# Mutating a nanobody against a cupin domain-containing protein

The target is a cupin domain-containing protein from Streptomycetaceae.

Target sequence: MADSHKQTGSTEPDGSERSDRLDRLDRLDRSDGSQEPDGTPGPDLSGDGVAVEALLREAGADAAGALWRLTGTERQLDANVVRLRPGAAVAAHVEPDLDVLVLGLAGQGTLRCAGVEHTLEPGALRLLPHGAERAVAAGAEGVVYLTVHRRRPGLAVRPRP

Starting nanobody, numbered sequentially along the chain: QVQLQESGGGLVQAGGSLRLSCAASGSILSENSVGWYRQAPGKEREFVAGISRGGGTNYADSVKGRFTISRDNAKNTVYLQMNSLKPEDTAVYYCAVITIFDEDDWRPEDIIVDYWGQGTQVTVSS

The two are predicted to dock like this:
Amino acid sequence: MADSHKQTGSTEPDGSERSDRLDRLDRLDRSDGSQEPDGTPGPDLSGDGVAVEALLREAGADAAGALWRLTGTERQLDANVVRLRPGAAVAAHVEPDLDVLVLGLAGQGTLRCAGVEHTLEPGALRLLPHGAERAVAAGAEGVVYLTVHRRRPGLAVRPRP
Amino acid sequence: QVQLQESGGGLVQAGGSLRLSCAASGSILSENSVGWYRQAPGKEREFVAGISRGGGTNYADSVKGRFTISRDNAKNTVYLQMNSLKPEDTAVYYCAVITIFDEDDWRPEDIIVDYWGQGTQVTVSS
Repeated sequence: MADSHKQTGSTEPDGSERSDRLDRLDRLDRSDGSQEPDGTPGPDLSGDGVAVEALLREAGADAAGALWRLTGTERQLDANVVRLRPGAAVAAHVEPDLDVLVLGLAGQGTLRCAGVEHTLEPGALRLLPHGAERAVAAGAEGVVYLTVHRRRPGLAVRPRP
Repeated sequence: QVQLQESGGGLVQAGGSLRLSCAASGSILSENSVGWYRQAPGKEREFVAGISRGGGTNYADSVKGRFTISRDNAKNTVYLQMNSLKPEDTAVYYCAVITIFDEDDWRPEDIIVDYWGQGTQVTVSS
């Protein structure tokens, strides 16, 4: 089972079962909406999972907002992959009810939380506590980040007419 | 550089009305969602009203029923009609090109400001 298993790392007939597992995982990744004959494949804008590198590679240069959103009728979390164009921002606001995790994915920006500025960049992970004022500003190349929080309760607790 | 120009601000007595206009060269206002924000002295900018590309609108609770956002695509112009003005409406008002990723629930974290206007002062005297 040494590193000399297939010295060039390719094409052993005995590896067909392992290729099948990789193919199944690759097909699960293709749930992100790749390869439609009648149109340009776009990023998967929702689902229960996404390959983030593929999402960012396939998104157009001008794509902004929620590139991907977690869905599911039984989900307990909300999550979004968000892109801000260069110089774009999410204006200051307060979330009174939900703690939010933020993870930088690409580019660079700033995240202000409770008056403290932090660099938002790939790998930067930060909790935004409920009640804290927060804002996000993209840098010169834009920024992409993930948000995660518990599923929001419905705003309309009254029946509509 | 995109330049958004607000106009229509000024001094008005409480209970009065103003109509703000936001104009830009080209088609940027007709092709995008647009919002109005305001900033009172010593405060952060806050969302006031927005209109999506499809014409859906949303308002901050503090202005619902008093303010109306509208769009004239032929003139590439967005308006904010402000009625029943109160002293607490005193602020610099900014139009903005925005991106909205949940039009069913216009939460502040779901609104991205892509470009700001220059601002126009509204002062409401008591």

Every structure and outcome here is a computed prediction, and none rests on a binding measurement.

## Isoleucine 111 to threonine

Changing isoleucine 111 to threonine, in the binder's CDR3 loop, gives a variant that ranks far lower than the starting design. Ile111 only brushes target Ala89 and Val90, yet with the smaller, polar threonine the nanobody cannot be placed reliably. Such light contacts do not explain so large a loss.

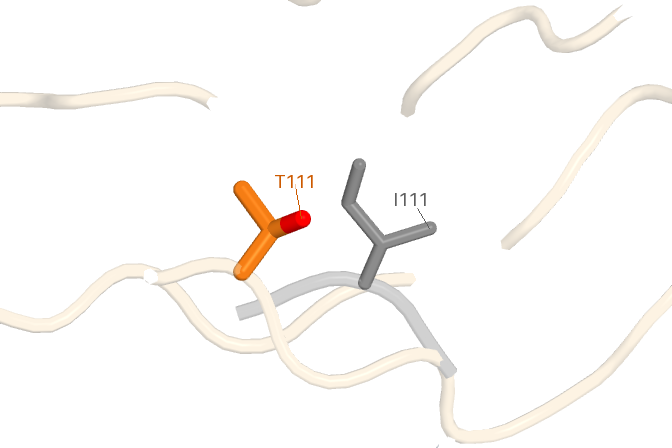
Isoleucine 111 to threonine, with the old side chain gray and the new one orange; target residues, blue in close-ups, are too distant to appear here. Only one of the repeated predictions is pictured each time, with dashes for its possible hydrogen bonds; some don't hold up in repeat predictions, and the text doesn't count them.

## Isoleucine 112 to tyrosine

The neighbouring mutation, isoleucine 112 to tyrosine, scores far below the starting design. Ile112 rests against Leu84 on a target strand, a match of two aliphatic side chains. Tyrosine leaves the binding mode uncertain, perhaps because its long ring does not fit there.

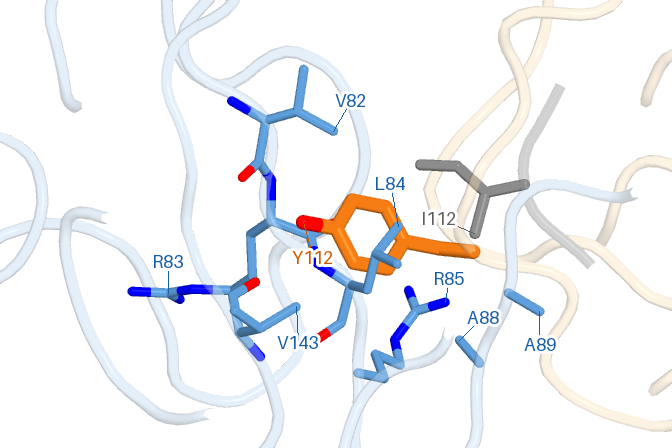
Isoleucine 112 to tyrosine, laid onto the earlier design's pose near target Val82, Leu84 and Ala89.

## Aspartate 114 to glutamate

With aspartate 114 to glutamate in CDR3, the variant ranks higher and becomes the best design so far. Both acids form a salt bridge with Arg85 on a target loop, but the nanobody shifts position. Glutamate's extra methylene may let the ion pair hold while the rest of CDR3 settles more comfortably. Glu114 is carried forward.

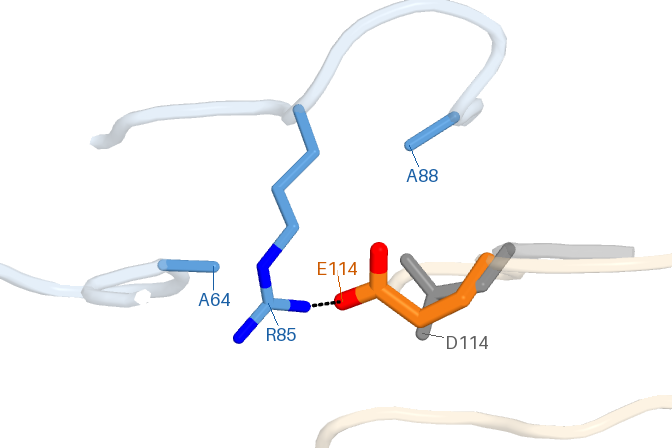
Aspartate 114 to glutamate, with target Ala64, Arg85 and Ala88.

## Arginine 107 to isoleucine

Mutating arginine 107 to isoleucine in CDR3 ranks far lower than the best design so far. Arg107 lies against target Arg152 despite their shared positive charge. Isoleucine merely grazes target Asp78, His149 and Arg152, and the nanobody docks differently. Removing the repulsion is evidently not enough, possibly because a short, branched side chain cannot preserve the packing.

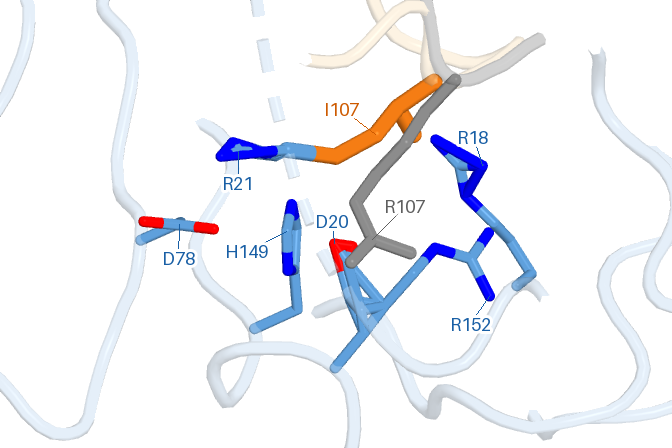
Arginine 107 to isoleucine, with the old binder laid onto the new pose near target Asp78, His149 and Arg152.

## Glycine 56 to arginine

In CDR2, glycine 56 to arginine scores about level with the best design so far and is not kept. Gly56 has no lasting contact with the target, whereas arginine comes near the like charge of target Arg30. The pose also shifts, bringing binder Phe101 against target Arg69, so a cost and a gain may cancel.

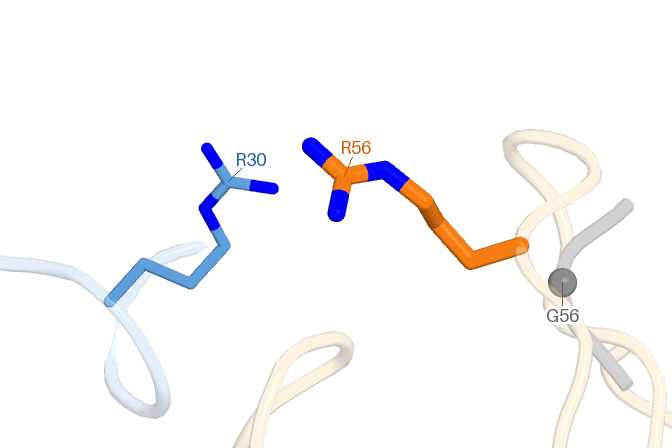
Glycine 56 to arginine, with target Arg30.

## Aspartate 105 to tyrosine

The ranking hardly moves with aspartate 105 to tyrosine in CDR3, so aspartate stays. Asp105 forms a salt bridge with target Arg158. In a shifted pose, tyrosine instead leans on target Leu155 and hydrogen-bonds to its backbone, while binder Phe101 gains a backbone hydrogen bond to target Arg69. The exchange appears roughly even.

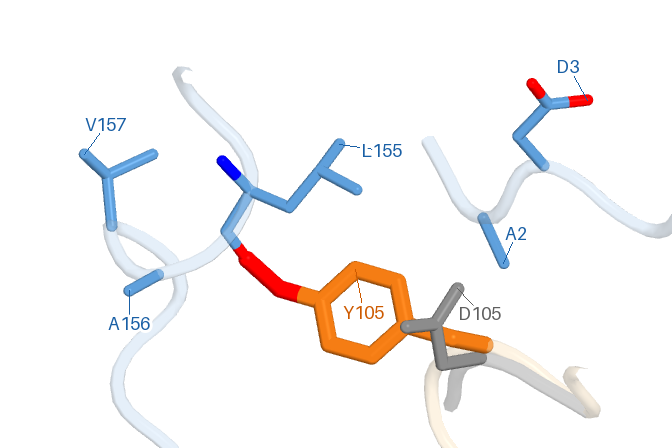
Aspartate 105 to tyrosine, with the old binder laid onto the new pose near target Leu155, Ala156 and Val157.

## Aspartate 105 to serine

At the same position, aspartate 105 to serine ranks alongside the best design so far and is not adopted. The pose shifts, the bridge to target Arg158 disappears, and serine makes only glancing contact with target Lys6. Since so little replaces it, that bridge probably contributes little.

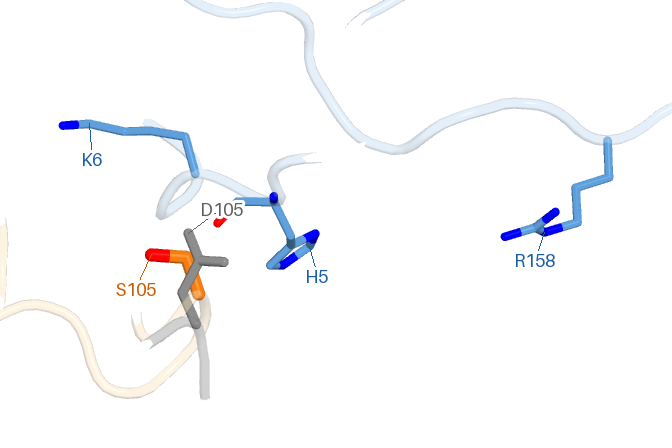
Aspartate 105 to serine, with target His5, Lys6 and Arg158.

## Phenylalanine 101 to isoleucine

Changing phenylalanine 101 to isoleucine in CDR3 scores about the same as the best design so far, which keeps Phe101. Although the nanobody moves, both side chains cover target Gly65, Ala66 and Val82. This patch seems to accept hydrophobic bulk with or without an aromatic ring.

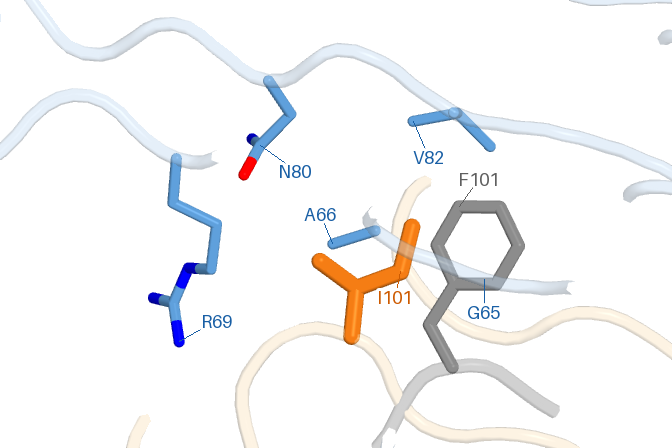
Phenylalanine 101 to isoleucine, with target Gly65, Ala66, Arg69, Asn80 and Val82.

## Isoleucine 112 to proline

The variant carrying isoleucine 112 to proline ranks far lower than the best design so far. Where isoleucine sits against target Leu84, proline yields no dependable model of the complex. Its ring shortens the side chain's reach and constrains the backbone, which could also disturb the adjacent main-chain hydrogen bond between binder Val113 and target Ala89. Together with tyrosine, it suggests a site sensitive to shape.

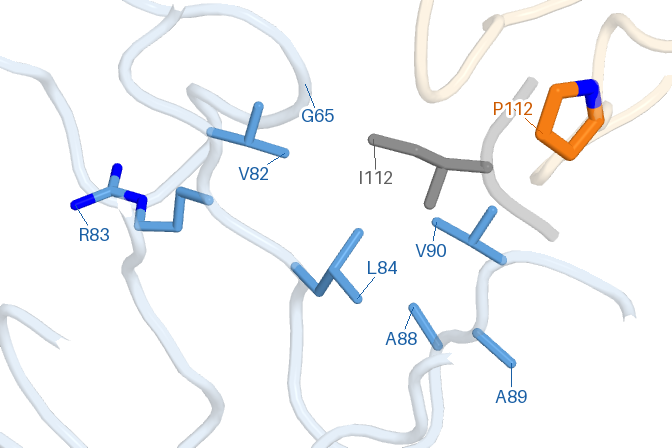
Isoleucine 112 to proline, near target Gly65, Val82, Leu84 and Ala89.

## Isoleucine 111 to tyrosine

Mutating isoleucine 111 to tyrosine scores far below the best design so far. Isoleucine's faint contact with target Ala89 and Val90 gives way to an uncertain pose. Because a smaller and a larger replacement both fare badly, Ile111 may help shape CDR3 itself, though its target contacts cannot establish this.

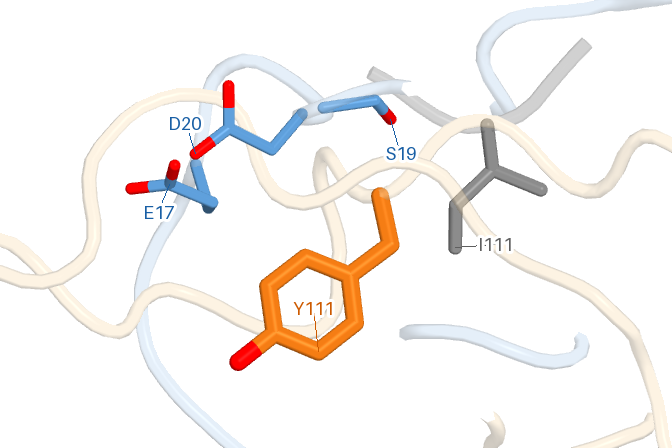
Isoleucine 111 to tyrosine, with target Glu17, Ser19 and Asp20.

## Threonine 99 to valine

Near the start of CDR3, threonine 99 to valine ranks much lower than the best design so far. Thr99 hydrogen-bonds to target Arg85 in the starting design but only skims it once Glu114 is present. Valine is nearly the same shape, with a methyl in place of the hydroxyl, yet no reliable pose emerges. The hydroxyl may have a role that this weak contact does not reveal.

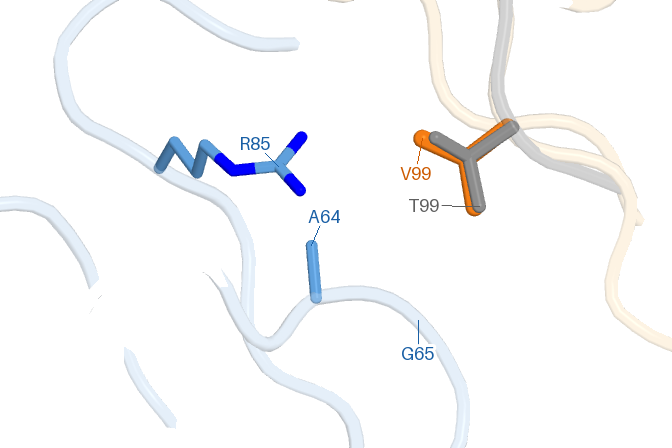
Threonine 99 to valine, laid onto the earlier design's pose beside target Ala64, Gly65 and Arg85.

## Glutamate 114 to lysine

A charge reversal, glutamate 114 to lysine, scores far below the best design so far. Glu114 pairs with target Arg85, whereas the lysine variant has no trustworthy placement. The likely cause is that an attraction has become a repulsion.

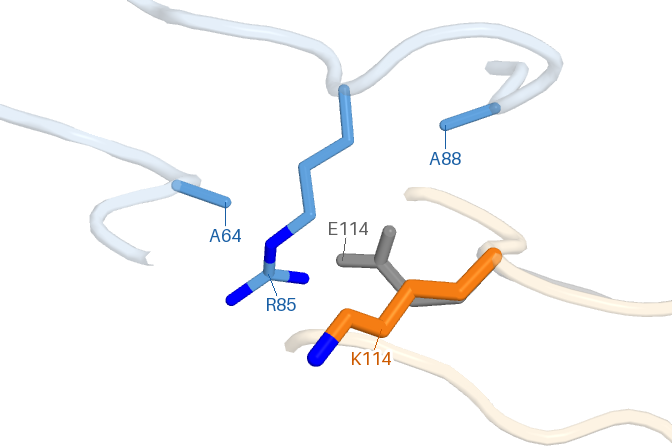
Glutamate 114 to lysine, laid onto the earlier design's pose beside target Ala64, Arg85 and Ala88.

## Threonine 99 to isoleucine

With threonine 99 to isoleucine, the variant ranks far lower than the best design so far. Threonine lightly touches target Arg85; isoleucine, in a shifted pose, also reaches target Gly65 and Leu84 but packs firmly against none of them. Like valine, it keeps the branching and loses the hydroxyl, strengthening the inference that polarity matters here.

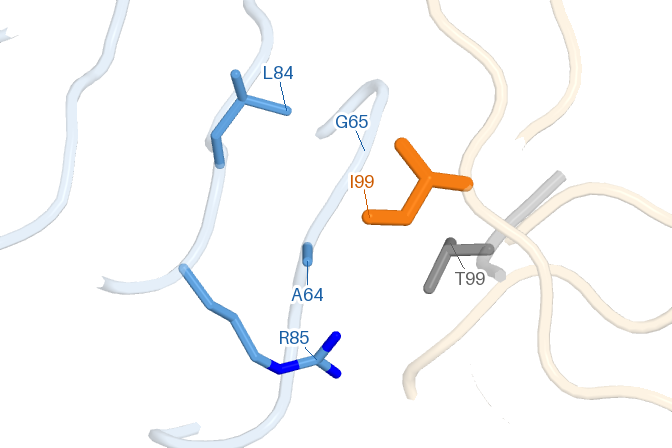
Threonine 99 to isoleucine, with target Ala64, Gly65, Leu84 and Arg85.

## Arginine 107 to tyrosine

The mutation of arginine 107 to tyrosine scores above the best design so far and is carried forward with Glu114. Tyrosine keeps the packing against target Arg152 without bringing a positive charge to it. Aromatic rings suit arginine's flat, cationic guanidinium group, which may explain why tyrosine helps where isoleucine does not.

The pose shifts as well. Binder Phe101 gains contact with target Arg69 and Asn80, binder Asp102 recovers a salt bridge to Arg69 seen in the starting design, and binder Glu109 no longer sits near the like charge of target Glu95. These knock-on changes may contribute to the gain.

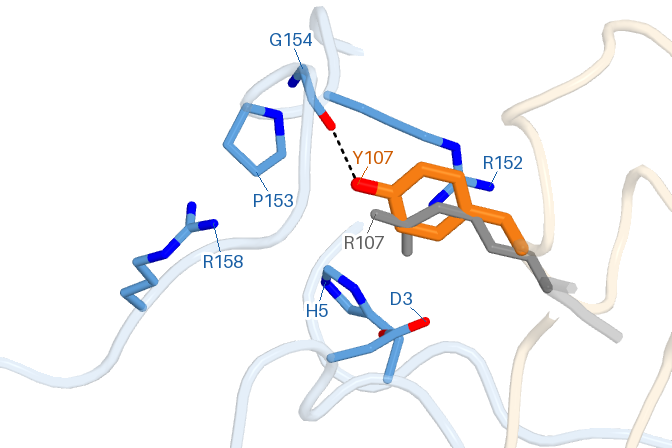
Arginine 107 to tyrosine, near target Arg152, Pro153 and Gly154.

## Aspartate 105 to asparagine

Changing aspartate 105 to asparagine ranks lower than the best design so far, and aspartate stays. With Tyr107 present, Asp105 pairs with target Arg69. Neutral asparagine instead hydrogen-bonds to the backbone of target Leu155, and as the pose shifts, binder Asp110 also loses its bridge to Arg69.

Binder Phe101 gains a backbone hydrogen bond to Arg69 and binder Asp104 settles against Leu155, apparently without making up the loss. Since tyrosine and serine are tolerated in the earlier design, the charge at 105 seems to matter once it faces Arg69.

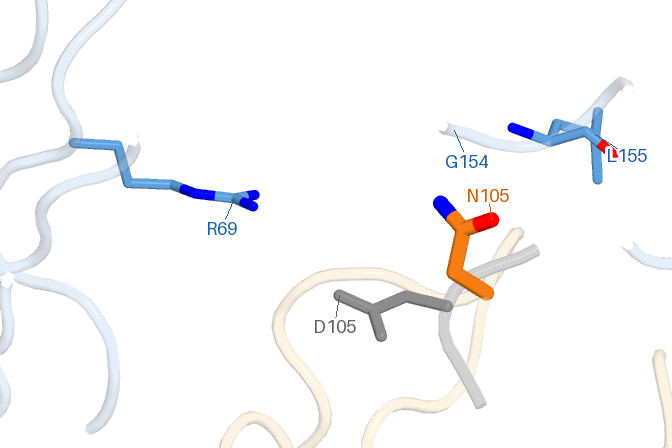
Aspartate 105 to asparagine, with target Arg69, Gly154 and Leu155.

## Aspartate 114 to glutamate with arginine 107 to tyrosine

The best design overall carries these two mutations. It ranks far higher than the starting nanobody, and its interface is predicted with confidence.

Final sequence: QVQLQESGGGLVQAGGSLRLSCAASGSILSENSVGWYRQAPGKEREFVAGISRGGGTNYADSVKGRFTISRDNAKNTVYLQMNSLKPEDTAVYYCAVITIFDEDDWYPEDIIVEYWGQGTQVTVSS

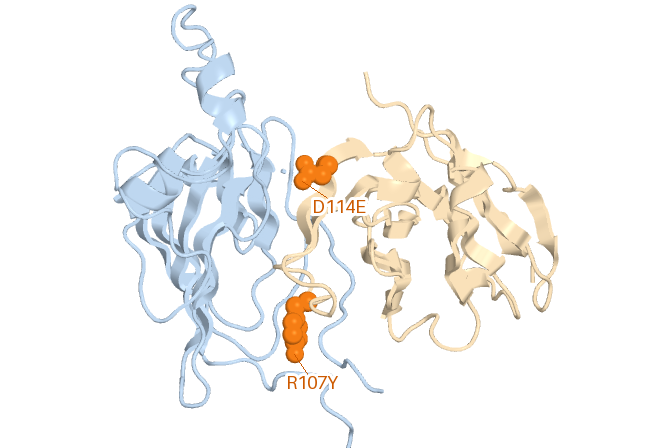
The whole final complex, with the target pale blue, the binder pale orange, and the side chains of binder Tyr107 and Glu114 as orange spheres.

## What this target wants from a binder

The predictions favor an acidic CDR3 that meets the target's arginines. Binder Glu114 pairs with target Arg85, binder Glu109 with target Arg152, and binder Asp102, Asp105 and Asp110 with target Arg69. Glutamate is preferred to aspartate at 114, and a neutral aromatic ring does best at 107, against Arg152.

They also favor well-fitted hydrophobic side chains: phenylalanine or isoleucine at 101, over target Gly65, Ala66 and Val82, and isoleucine at 112, against target Gly65 and Leu84. Other modelled contacts remain untested by mutation: binder Tyr37 with target Ala91, binder Glu44 with target Ala92 and Arg112, binder Pro108 with target His93, and the backbone hydrogen bond from binder Val113 to target Ala89.

The predictions disfavor a positive charge at 114, a short aliphatic side chain at 107, tyrosine or proline at 112, and neutralizing Asp105 once it engages Arg69. They also favor keeping Thr99 and Ile111, which make little contact with the target yet tolerate none of the replacements tried.